Q: Which surface of the target, a SUKH-4 family immunity protein from Actinomycetes, does this minibinder cover?

Target: MVTHKEMAEALGDDWVKRMPPEVAARRVSGEADRRVLTEVGLPQLFMDLLVFGDIASDEPRTVASIFSGAAVDRVVFGDDLVIANGMGGLTCLSSKDGRVYWYKPGDAKRNGGLISSTLERFIETLCRVSLLLADLRPRDESEVGELLRALIPEVSAIDPPSFESPVQYWQLLLLFSLRSIAAE

Starting binder: MELSFEEKLRLFSEMFPEVPEEELEKFLRKFIDEEVETLKNPGYQEYYKEQSGDDDAYDDDESYYLSLLDA

Predicted structure:
């Protein structure tokens, strides 16, 4: 399991918050997930792509509380705990199966798909991507695509099920982490 | 300085040389369309403002994704 120190080093000390144990006991059903949220925490931001929710709040948000009126979301996603927004939707933790999903207003079921098999694997993947992107040194823009392709096996090794489809959340995150081919 | 849609599609094709470019383009356009739809959702906007403290953060994101669709 990624430690609080390892996450803080990968993402920055000022960006990692932990969930109060009393909130976790009330709102998070999985013991492993409670341990991640209380002992490791989540960042506040991931690059310019994800804004993480205030997990220190007494009232963590659910998908239904944000996408109220969406006809189908309350049957499958409604009670899922929202941990971040960005990448076209909400990043949520399922209390039913412990998986991390992304959810959009137009999703009927879990159409958007799987982000990570567990919360622990989600944070491990974020930390790995952060460190890998920080180490990229393209000599010019023609190298960028090949370098990103080379990262895919290293990222997928953490949670292979999240890479089963050829184009999924993490590949889009890698692509959109580059707003420009500025400047090394 | 921001990557155009065509530049992103080129990178995407280099990341997935085994996937036909036509399929990658459809997926990328669908993703961008869904981003715009989400950023226009009132509940999402209120949540985004609540988390960022910035009344206009979702407008900046929306403008970015709309600019990609114009290409």
């Amino acid at each position: 399991m990624v430690t609080h120190k390892e996450m803080a080093e990968a993402l920055g000390d000022d960006w990692v918050k932990r969930m109060p144990p009393e909130v976790a006991a009330r709102r998070v059903s999985g013991e492993a997930d409670r341990r991640v949220l209380t002992e490791v925490g989540l960042p506040q931001l991931f690059m310019d792509l994800l804004v993480f929710g205030d997990i220190a709040s007494d009232e963590p948000r659910t998908v239904a509380s944000i996408f109220s009126g969406a006809a189908v979301d309350r049957v499958v996603f409604g009670d899922d705990l929202v941990i971040a927004n960005g990448m076209g939707g909400l990043t949520c933790l399922s209390s039913k199966d412990g998986r991390v999903y992304w959810y959009k207003p137009g999703d009927a079921k879990r159409n958007g798909g799987l982000i990570s098999s567990t919360l622990e694997r989600f944070i491990e993947t974020l930390c790995r991507v952060s460190l890998l992107l920080a180490d990229l040194r393209p000599r010019d823009e023609s190298e960028v695509g090949e370098l990103l392709r080379a990262l895919i096996p290293e990222v997928s090794a953490i949670d292979p099920p999240s890479f089963e489809s050829p184009v999924q959340y993490w590949q889009l995150l890698l692509l959109f982490s580059l707003r420009s081919i500025a400047a090394e | 300085m921001e990557l155009s849609f065509e530049e992103k599609l080129r990178l995407f094709s280099e990341m997935f040389p085994e996937v036909p470019e036509e399929e990658l383009e459809k997926f990328l356009r669908k993703f961008i369309d869904e981003e715009v739809e989400t950023l226009k959702n009132p509940g999402y906007q209120e949540y985004y403002k609540e988390q960022s403290g910035d009344d206009d953060a979702y407008d900046d994101d929306e403008s970015y994704y709309l600019s990609l669709l114009d290409a």

A: The binder's first two helices cover a largely hydrophobic helical face around target Val144, Leu172, Leu175 and Phe176. Its third helix reaches a patch of strands and loops around target Phe67, Asn85 and Leu90. Residues numbered above 71 always belong to the target, and lower ones are the binder's unless marked. All structures and binding effects here are computed, not measured.

Q: The first trial is Leu11Val/Phe31His, in helices 1 and 2. What happens?

A: Predicted affinity increases. Val11 keeps leucine's packing on Val144 and Leu175. His31, smaller and more polar than phenylalanine, still meets Trp102, Leu172 and Phe176 but leaves Met87. Met1 gains contacts with Pro138, Val144 and the Leu178 backbone, which may help. Neither swap can be credited alone, and both carry forward into the reference, the best design so far.

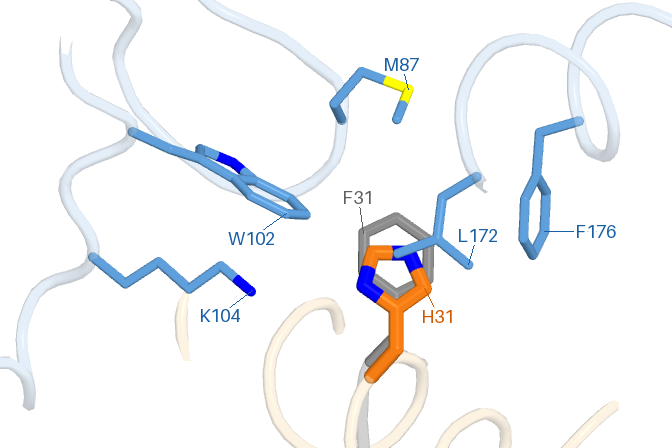
Phe31His near target Met87, Trp102, Leu172 and Phe176, with the old side chain gray, the new one orange and target residues blue. Each close-up shows one of several predicted models, with close polar atoms joined by dashes; the description keeps to bonds found in a majority of the models.

Q: What about Glu7Ser/Leu28Val?

A: It scores far below the reference, with no reliable binding arrangement. Serine removes a like charge near Glu141, which ought to help, but valine shortens a side chain resting on Phe176. Lost hydrophobic packing is a plausible cause.

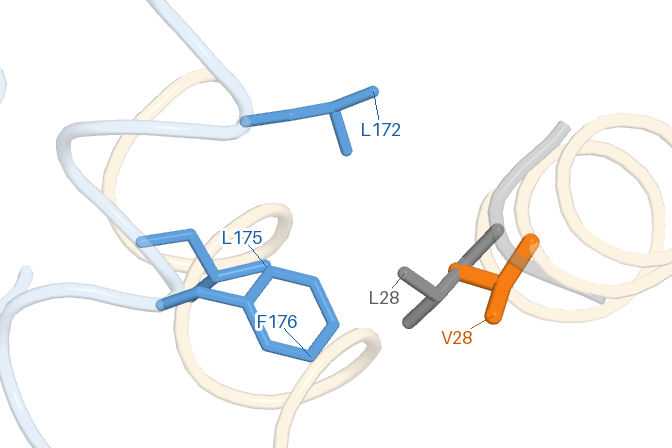
Leu28Val overlaid on the reference pose, with target Leu172, Leu175 and Phe176.

Q: And Glu14Tyr/Gln51His?

A: Predicted affinity decreases sharply, and the binder's placement becomes uncertain. Glu14 lies against Gly145, where a bulky ring may not fit. Gln51 only grazes the region around target Asp54, so its contacts explain little.

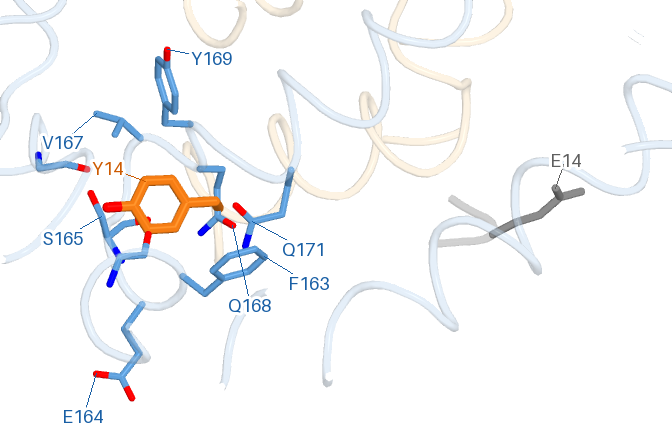
Glu14Tyr overlaid on the reference pose, with target residues including Phe163, Val167 and Gln171.

Q: How does Thr38Pro/Glu50Arg fare?

A: The pair is predicted to be strongly deleterious, leaving no dependable pose. Thr38 hydrogen-bonds to the Gly88 backbone and packs on Pro105; proline lacks the hydroxyl and can distort helix 2. Arg50 would turn a salt bridge with target Arg61 into repulsion. Either could suffice.

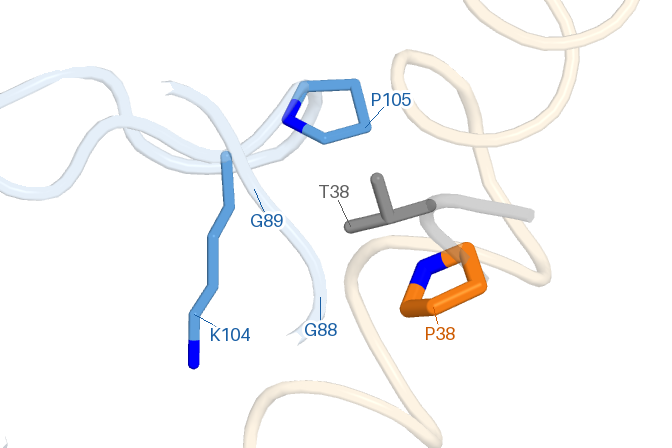
Thr38Pro overlaid on the reference pose, with target Gly88, Gly89, Lys104 and Pro105.

Q: What does Glu7Gln/Met15Gln do to helix 1?

A: The variant is predicted to bind more weakly. Gln7 packs on Glu141 without the charge conflict. Gln15 keeps methionine's contact with Leu148, adds Ile152 and hydrogen-bonds to the Arg149 backbone. However, burying an amide among hydrophobic residues may be costly, and Met1 loses its hold on Pro138, Val144 and Leu178.

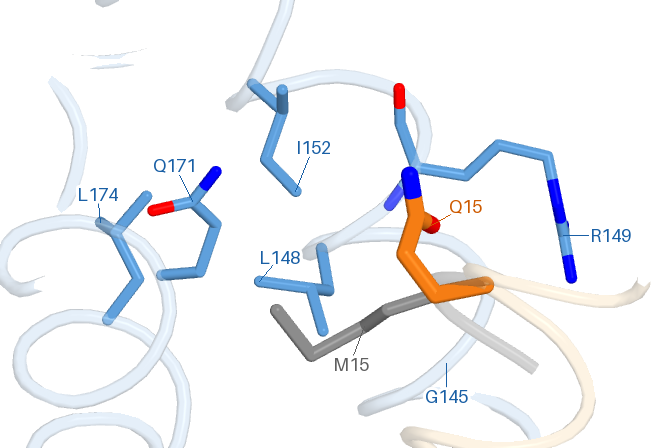
Met15Gln with target residues including Leu148, Arg149 and Ile152.

Q: Next is Tyr44Ala/Tyr65Lys, in helices 3 and 4.

A: Predicted affinity falls steeply, and no credible complex emerges. Tyr44 packs on target Phe67, Asn85 and Leu90 and hydrogen-bonds to the Gly86 backbone, while Tyr65 leans on Phe176. Removing both rings probably weakens both patches at once.

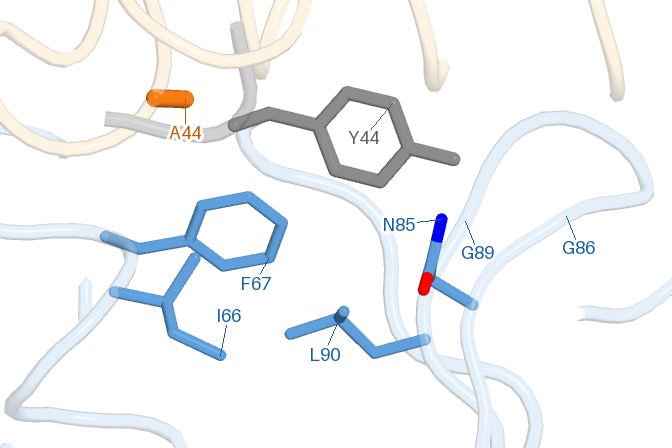
Tyr44Ala overlaid on the reference pose, with target residues including Phe67, Asn85 and Leu90.

Q: What comes of Glu14Leu/Asn41Tyr?

A: It scores far below the reference and cannot be placed with confidence. Loop residue Asn41 sits against target Phe67 and Pro105, perhaps too snugly for tyrosine. Leucine, like tyrosine earlier, removes the charge from position 14 beside Gly145, which could also matter.

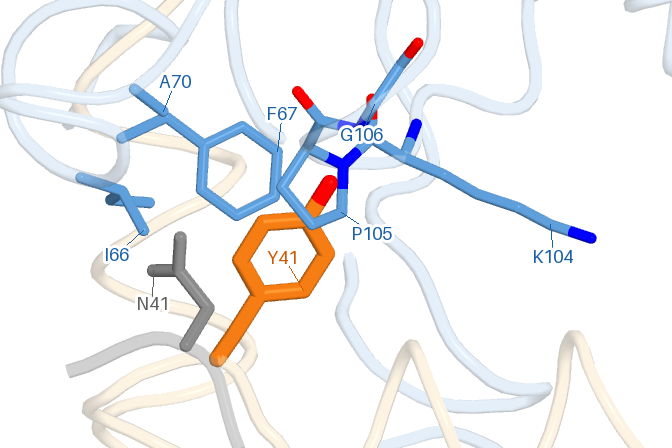
Asn41Tyr overlaid on the reference pose, with target residues including Phe67, Ala70 and Pro105.

Q: And Met1Phe/Ile32Val?

A: Much weaker binding is predicted, again without a trustworthy pose. Met1 lies on Pro138, Val144 and Ala183, where a rigid ring may fit less easily than a flexible chain. Ile32 only brushes Phe176, though trimming it could affect the binder's own packing.

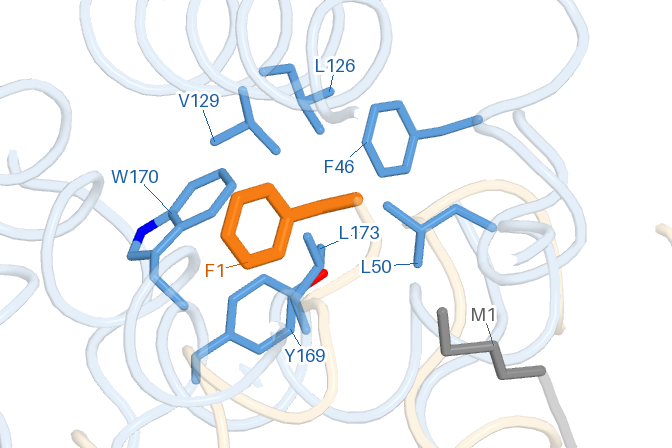
Met1Phe overlaid on the reference pose, with target residues including Phe46, Tyr169 and Trp170.

Q: How about Lys8Trp/Tyr47Met?

A: These swaps are predicted to be highly deleterious, and the binding mode is unresolved. Lys8 lies along Leu175 and Phe176, where tryptophan may be too large. Methionine may fail to replace Tyr47's broad packing on target Arg61, Ile66, Val82, Asn85 and Leu90.

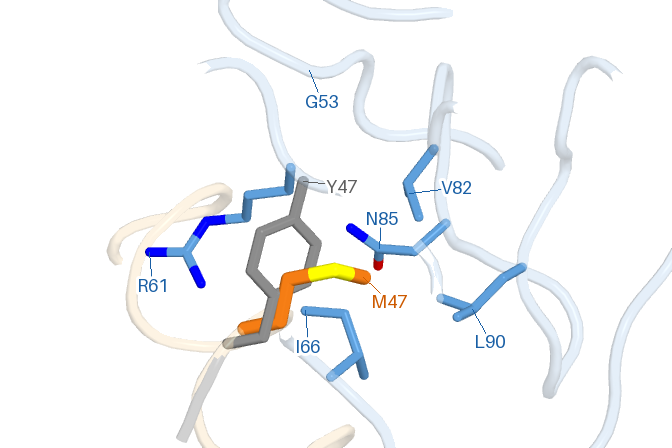
Tyr47Met with target residues including Arg61, Ile66, Val82 and Leu90.

Q: What follows from Met1Ser/Phe27Ala?

A: The pair is predicted to be neutral, so the reference stays. Ser1 gives up methionine's packing and backbone hydrogen bonds, only skimming Arg179 and Ile181. Ala27 keeps Val167 but loses Gln168 and Leu172. Phe16 and Val19 now reach Pro166, possibly compensating.

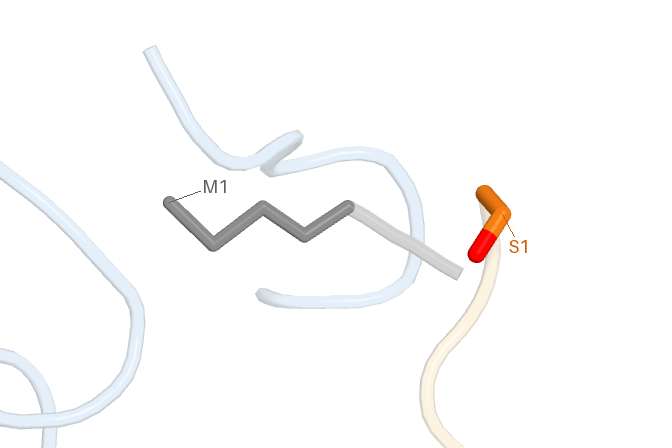
Met1Ser, with the earlier binder overlaid on the new pose and no target residue close enough to draw.

Q: And Lys8Leu/Phe27Ala?

A: This scores above the reference. Leu8 covers Leu175 and Phe176 as lysine did, but without bringing a charge to that hydrophobic surface. Ala27 again keeps only Val167. Glu2 gains a salt bridge with Arg179 and Val11 reaches Leu178, while Phe16 leaves Ile152. Leu8 is a plausible contributor, but it is never tested alone. Both swaps join the reference.

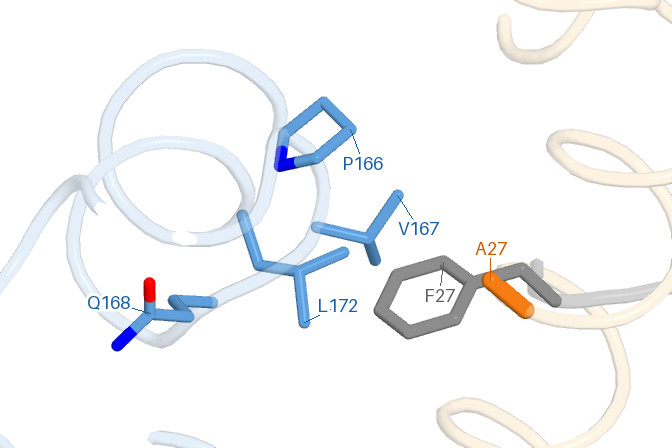
Phe27Ala with target Pro166, Val167, Gln168 and Leu172.

Q: What does Met1Gly/Pro17Gly do?

A: Predicted affinity decreases greatly. Gly1 loses packing on Val144, Leu178 and Ala183, along with the backbone hydrogen bonds, and Gly17 lets go of Arg149. The Glu2 salt bridge and Leu8's contact with Phe176 also disappear. Since serine was tolerated at position 1 in an earlier pair, added flexibility may matter more than the missing methionine.

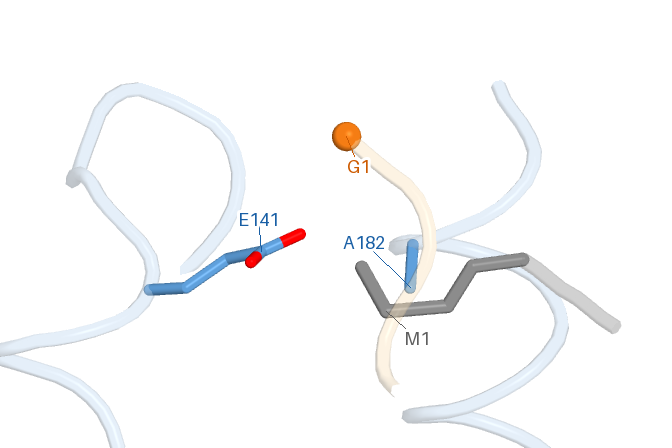
Met1Gly, with the earlier binder overlaid on the new pose, near target Glu141 and Ala182.

Q: How does Asn41Phe/Gln51Gly compare?

A: It is predicted to bind far more weakly, with no convincing placement. As with tyrosine, a ring at position 41 may crowd target Phe67 and Pro105. Gln51 makes little contact, but glycine could destabilize helix 3.

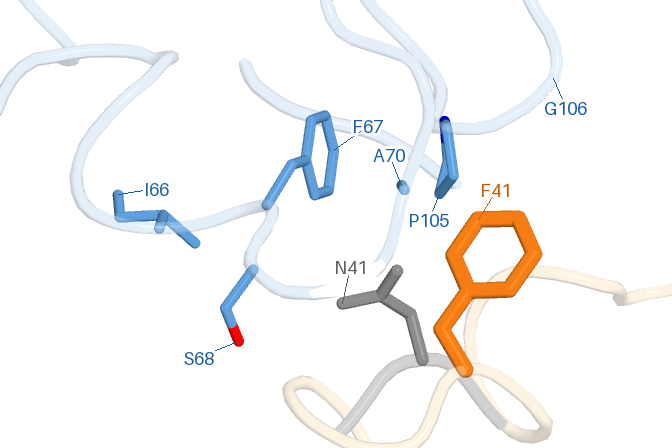
Asn41Phe overlaid on the reference pose, with target residues including Ile66, Phe67 and Pro105.

Q: What about Tyr48Gln/Glu50Asp, both in helix 3?

A: A large drop in affinity is predicted. Asp50 keeps the charge but appears too short to maintain the salt bridge with target Arg61. Tyr48 only grazes target Val51 and Asn85, and Gln48 just the latter. Farther away, Met1 loses Val144 and its backbone bonds to Leu178 and Arg179.

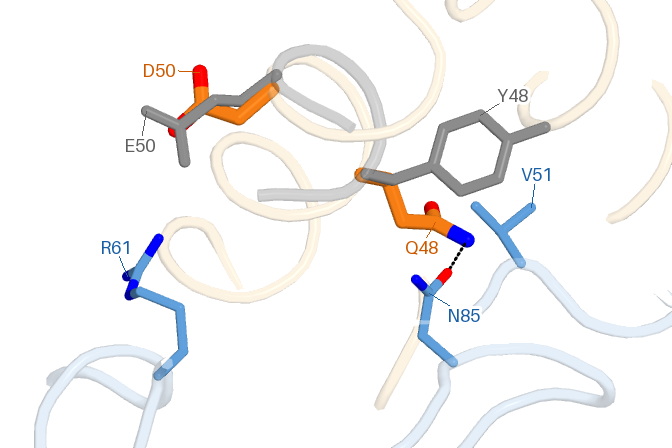
Tyr48Gln and Glu50Asp with target Val51, Arg61 and Asn85.

Q: And Leu3Pro/Glu35Ala?

A: Predicted affinity is about unchanged, and the reference stands. Position 3 moves from Glu141 to Leu178 and Arg179, while Ala35 forfeits the hydrogen bond to the Gly88 backbone. Met1 loses contacts, but Phe16 regains Ile152 and Leu68 meets Phe176, so gains and losses may cancel.

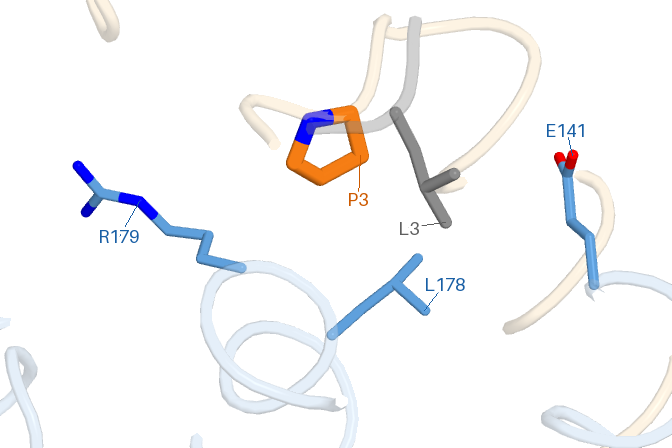
Leu3Pro with target Glu141, Leu178 and Arg179.

Q: What is the result of Glu2Leu/Gln51Thr?

A: It scores level with the reference and is not kept. Leu2 trades the Arg179 salt bridge for packing on that residue. Thr51 hydrogen-bonds to Asn85, where glutamine made only glancing contact, and Tyr65 gains a hydrogen bond to Arg179. These may offset the lost charge pair.

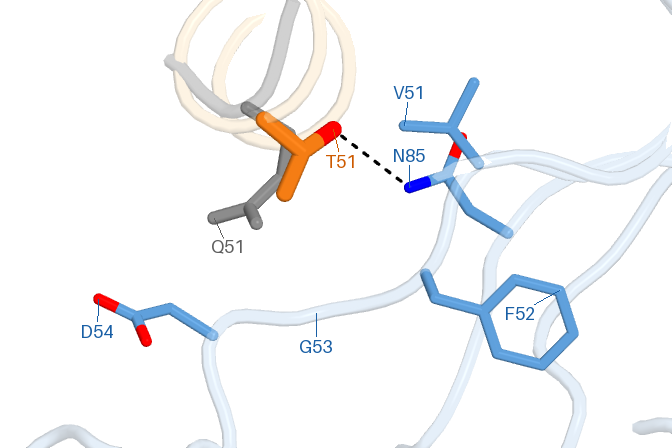
Gln51Thr with target residues including Val51, Asp54 and Asn85.

Q: How does Leu3Ala/Leu68Trp turn out?

A: The pair is predicted to be strongly deleterious. Ala3 loses Glu141 and finds no steady partner. Trp68 packs on Leu172 and Phe176, where leucine only brushed Phe176, but the binder shifts and Met1 loses Val144 and backbone bonds to Leu178 and Arg179. The large ring may push the binder out of position.

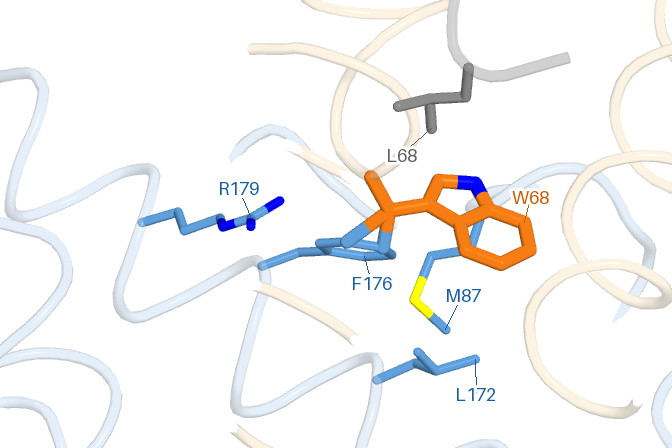
Leu68Trp, with the earlier binder overlaid on the new pose, near target Met87, Leu172, Phe176 and Arg179.

Q: Which design is best overall?

A: The one carrying Lys8Leu/Leu11Val/Phe27Ala/Phe31His. It scores far above the starting binder, and its interface is confidently predicted.

Final binder: MELSFEELLRVFSEMFPEVPEEELEKALRKHIDEEVETLKNPGYQEYYKEQSGDDDAYDDDESYYLSLLDA

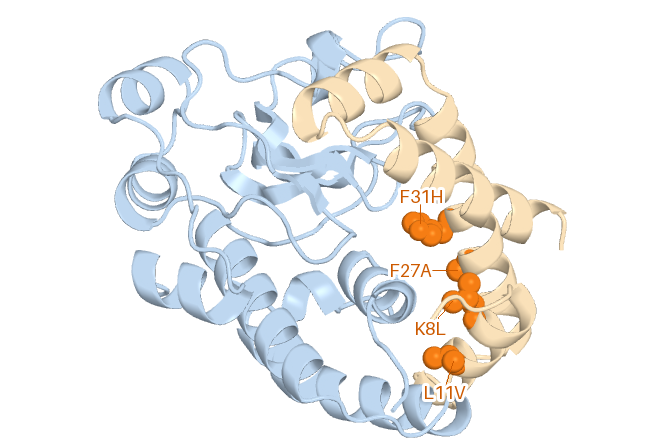
The final complex, with the target pale blue, the binder pale orange and side chains that differ from the start as orange spheres.

Q: What does this target want from a binder?

A: The predictions favor hydrophobic side chains on its helical face: Leu8, Val11, Phe12, Met15 and Leu28 covering Val144, Leu148, Leu172, Leu175 and Phe176, with Tyr64 and Tyr65 alongside. There is room for alanine at 27 and histidine at 31, and Met1 caps the edge.

On the other patch, they favor aromatic Tyr44 and Tyr47, the Thr38 hydroxyl near Gly88, and a compact Asn41. Glu34 pairs with Lys104, and Glu50 supplies an acid long enough to reach target Arg61. Positions 2, 3 and 35 seem more flexible in their requirements.

They disfavor rings at 41, tryptophan at 8 or 68, tyrosine or leucine at 14, glutamine at 15, proline at 38, new glycines, and shortening or reversing Glu50. Because every swap comes with a partner, these preferences remain inferences.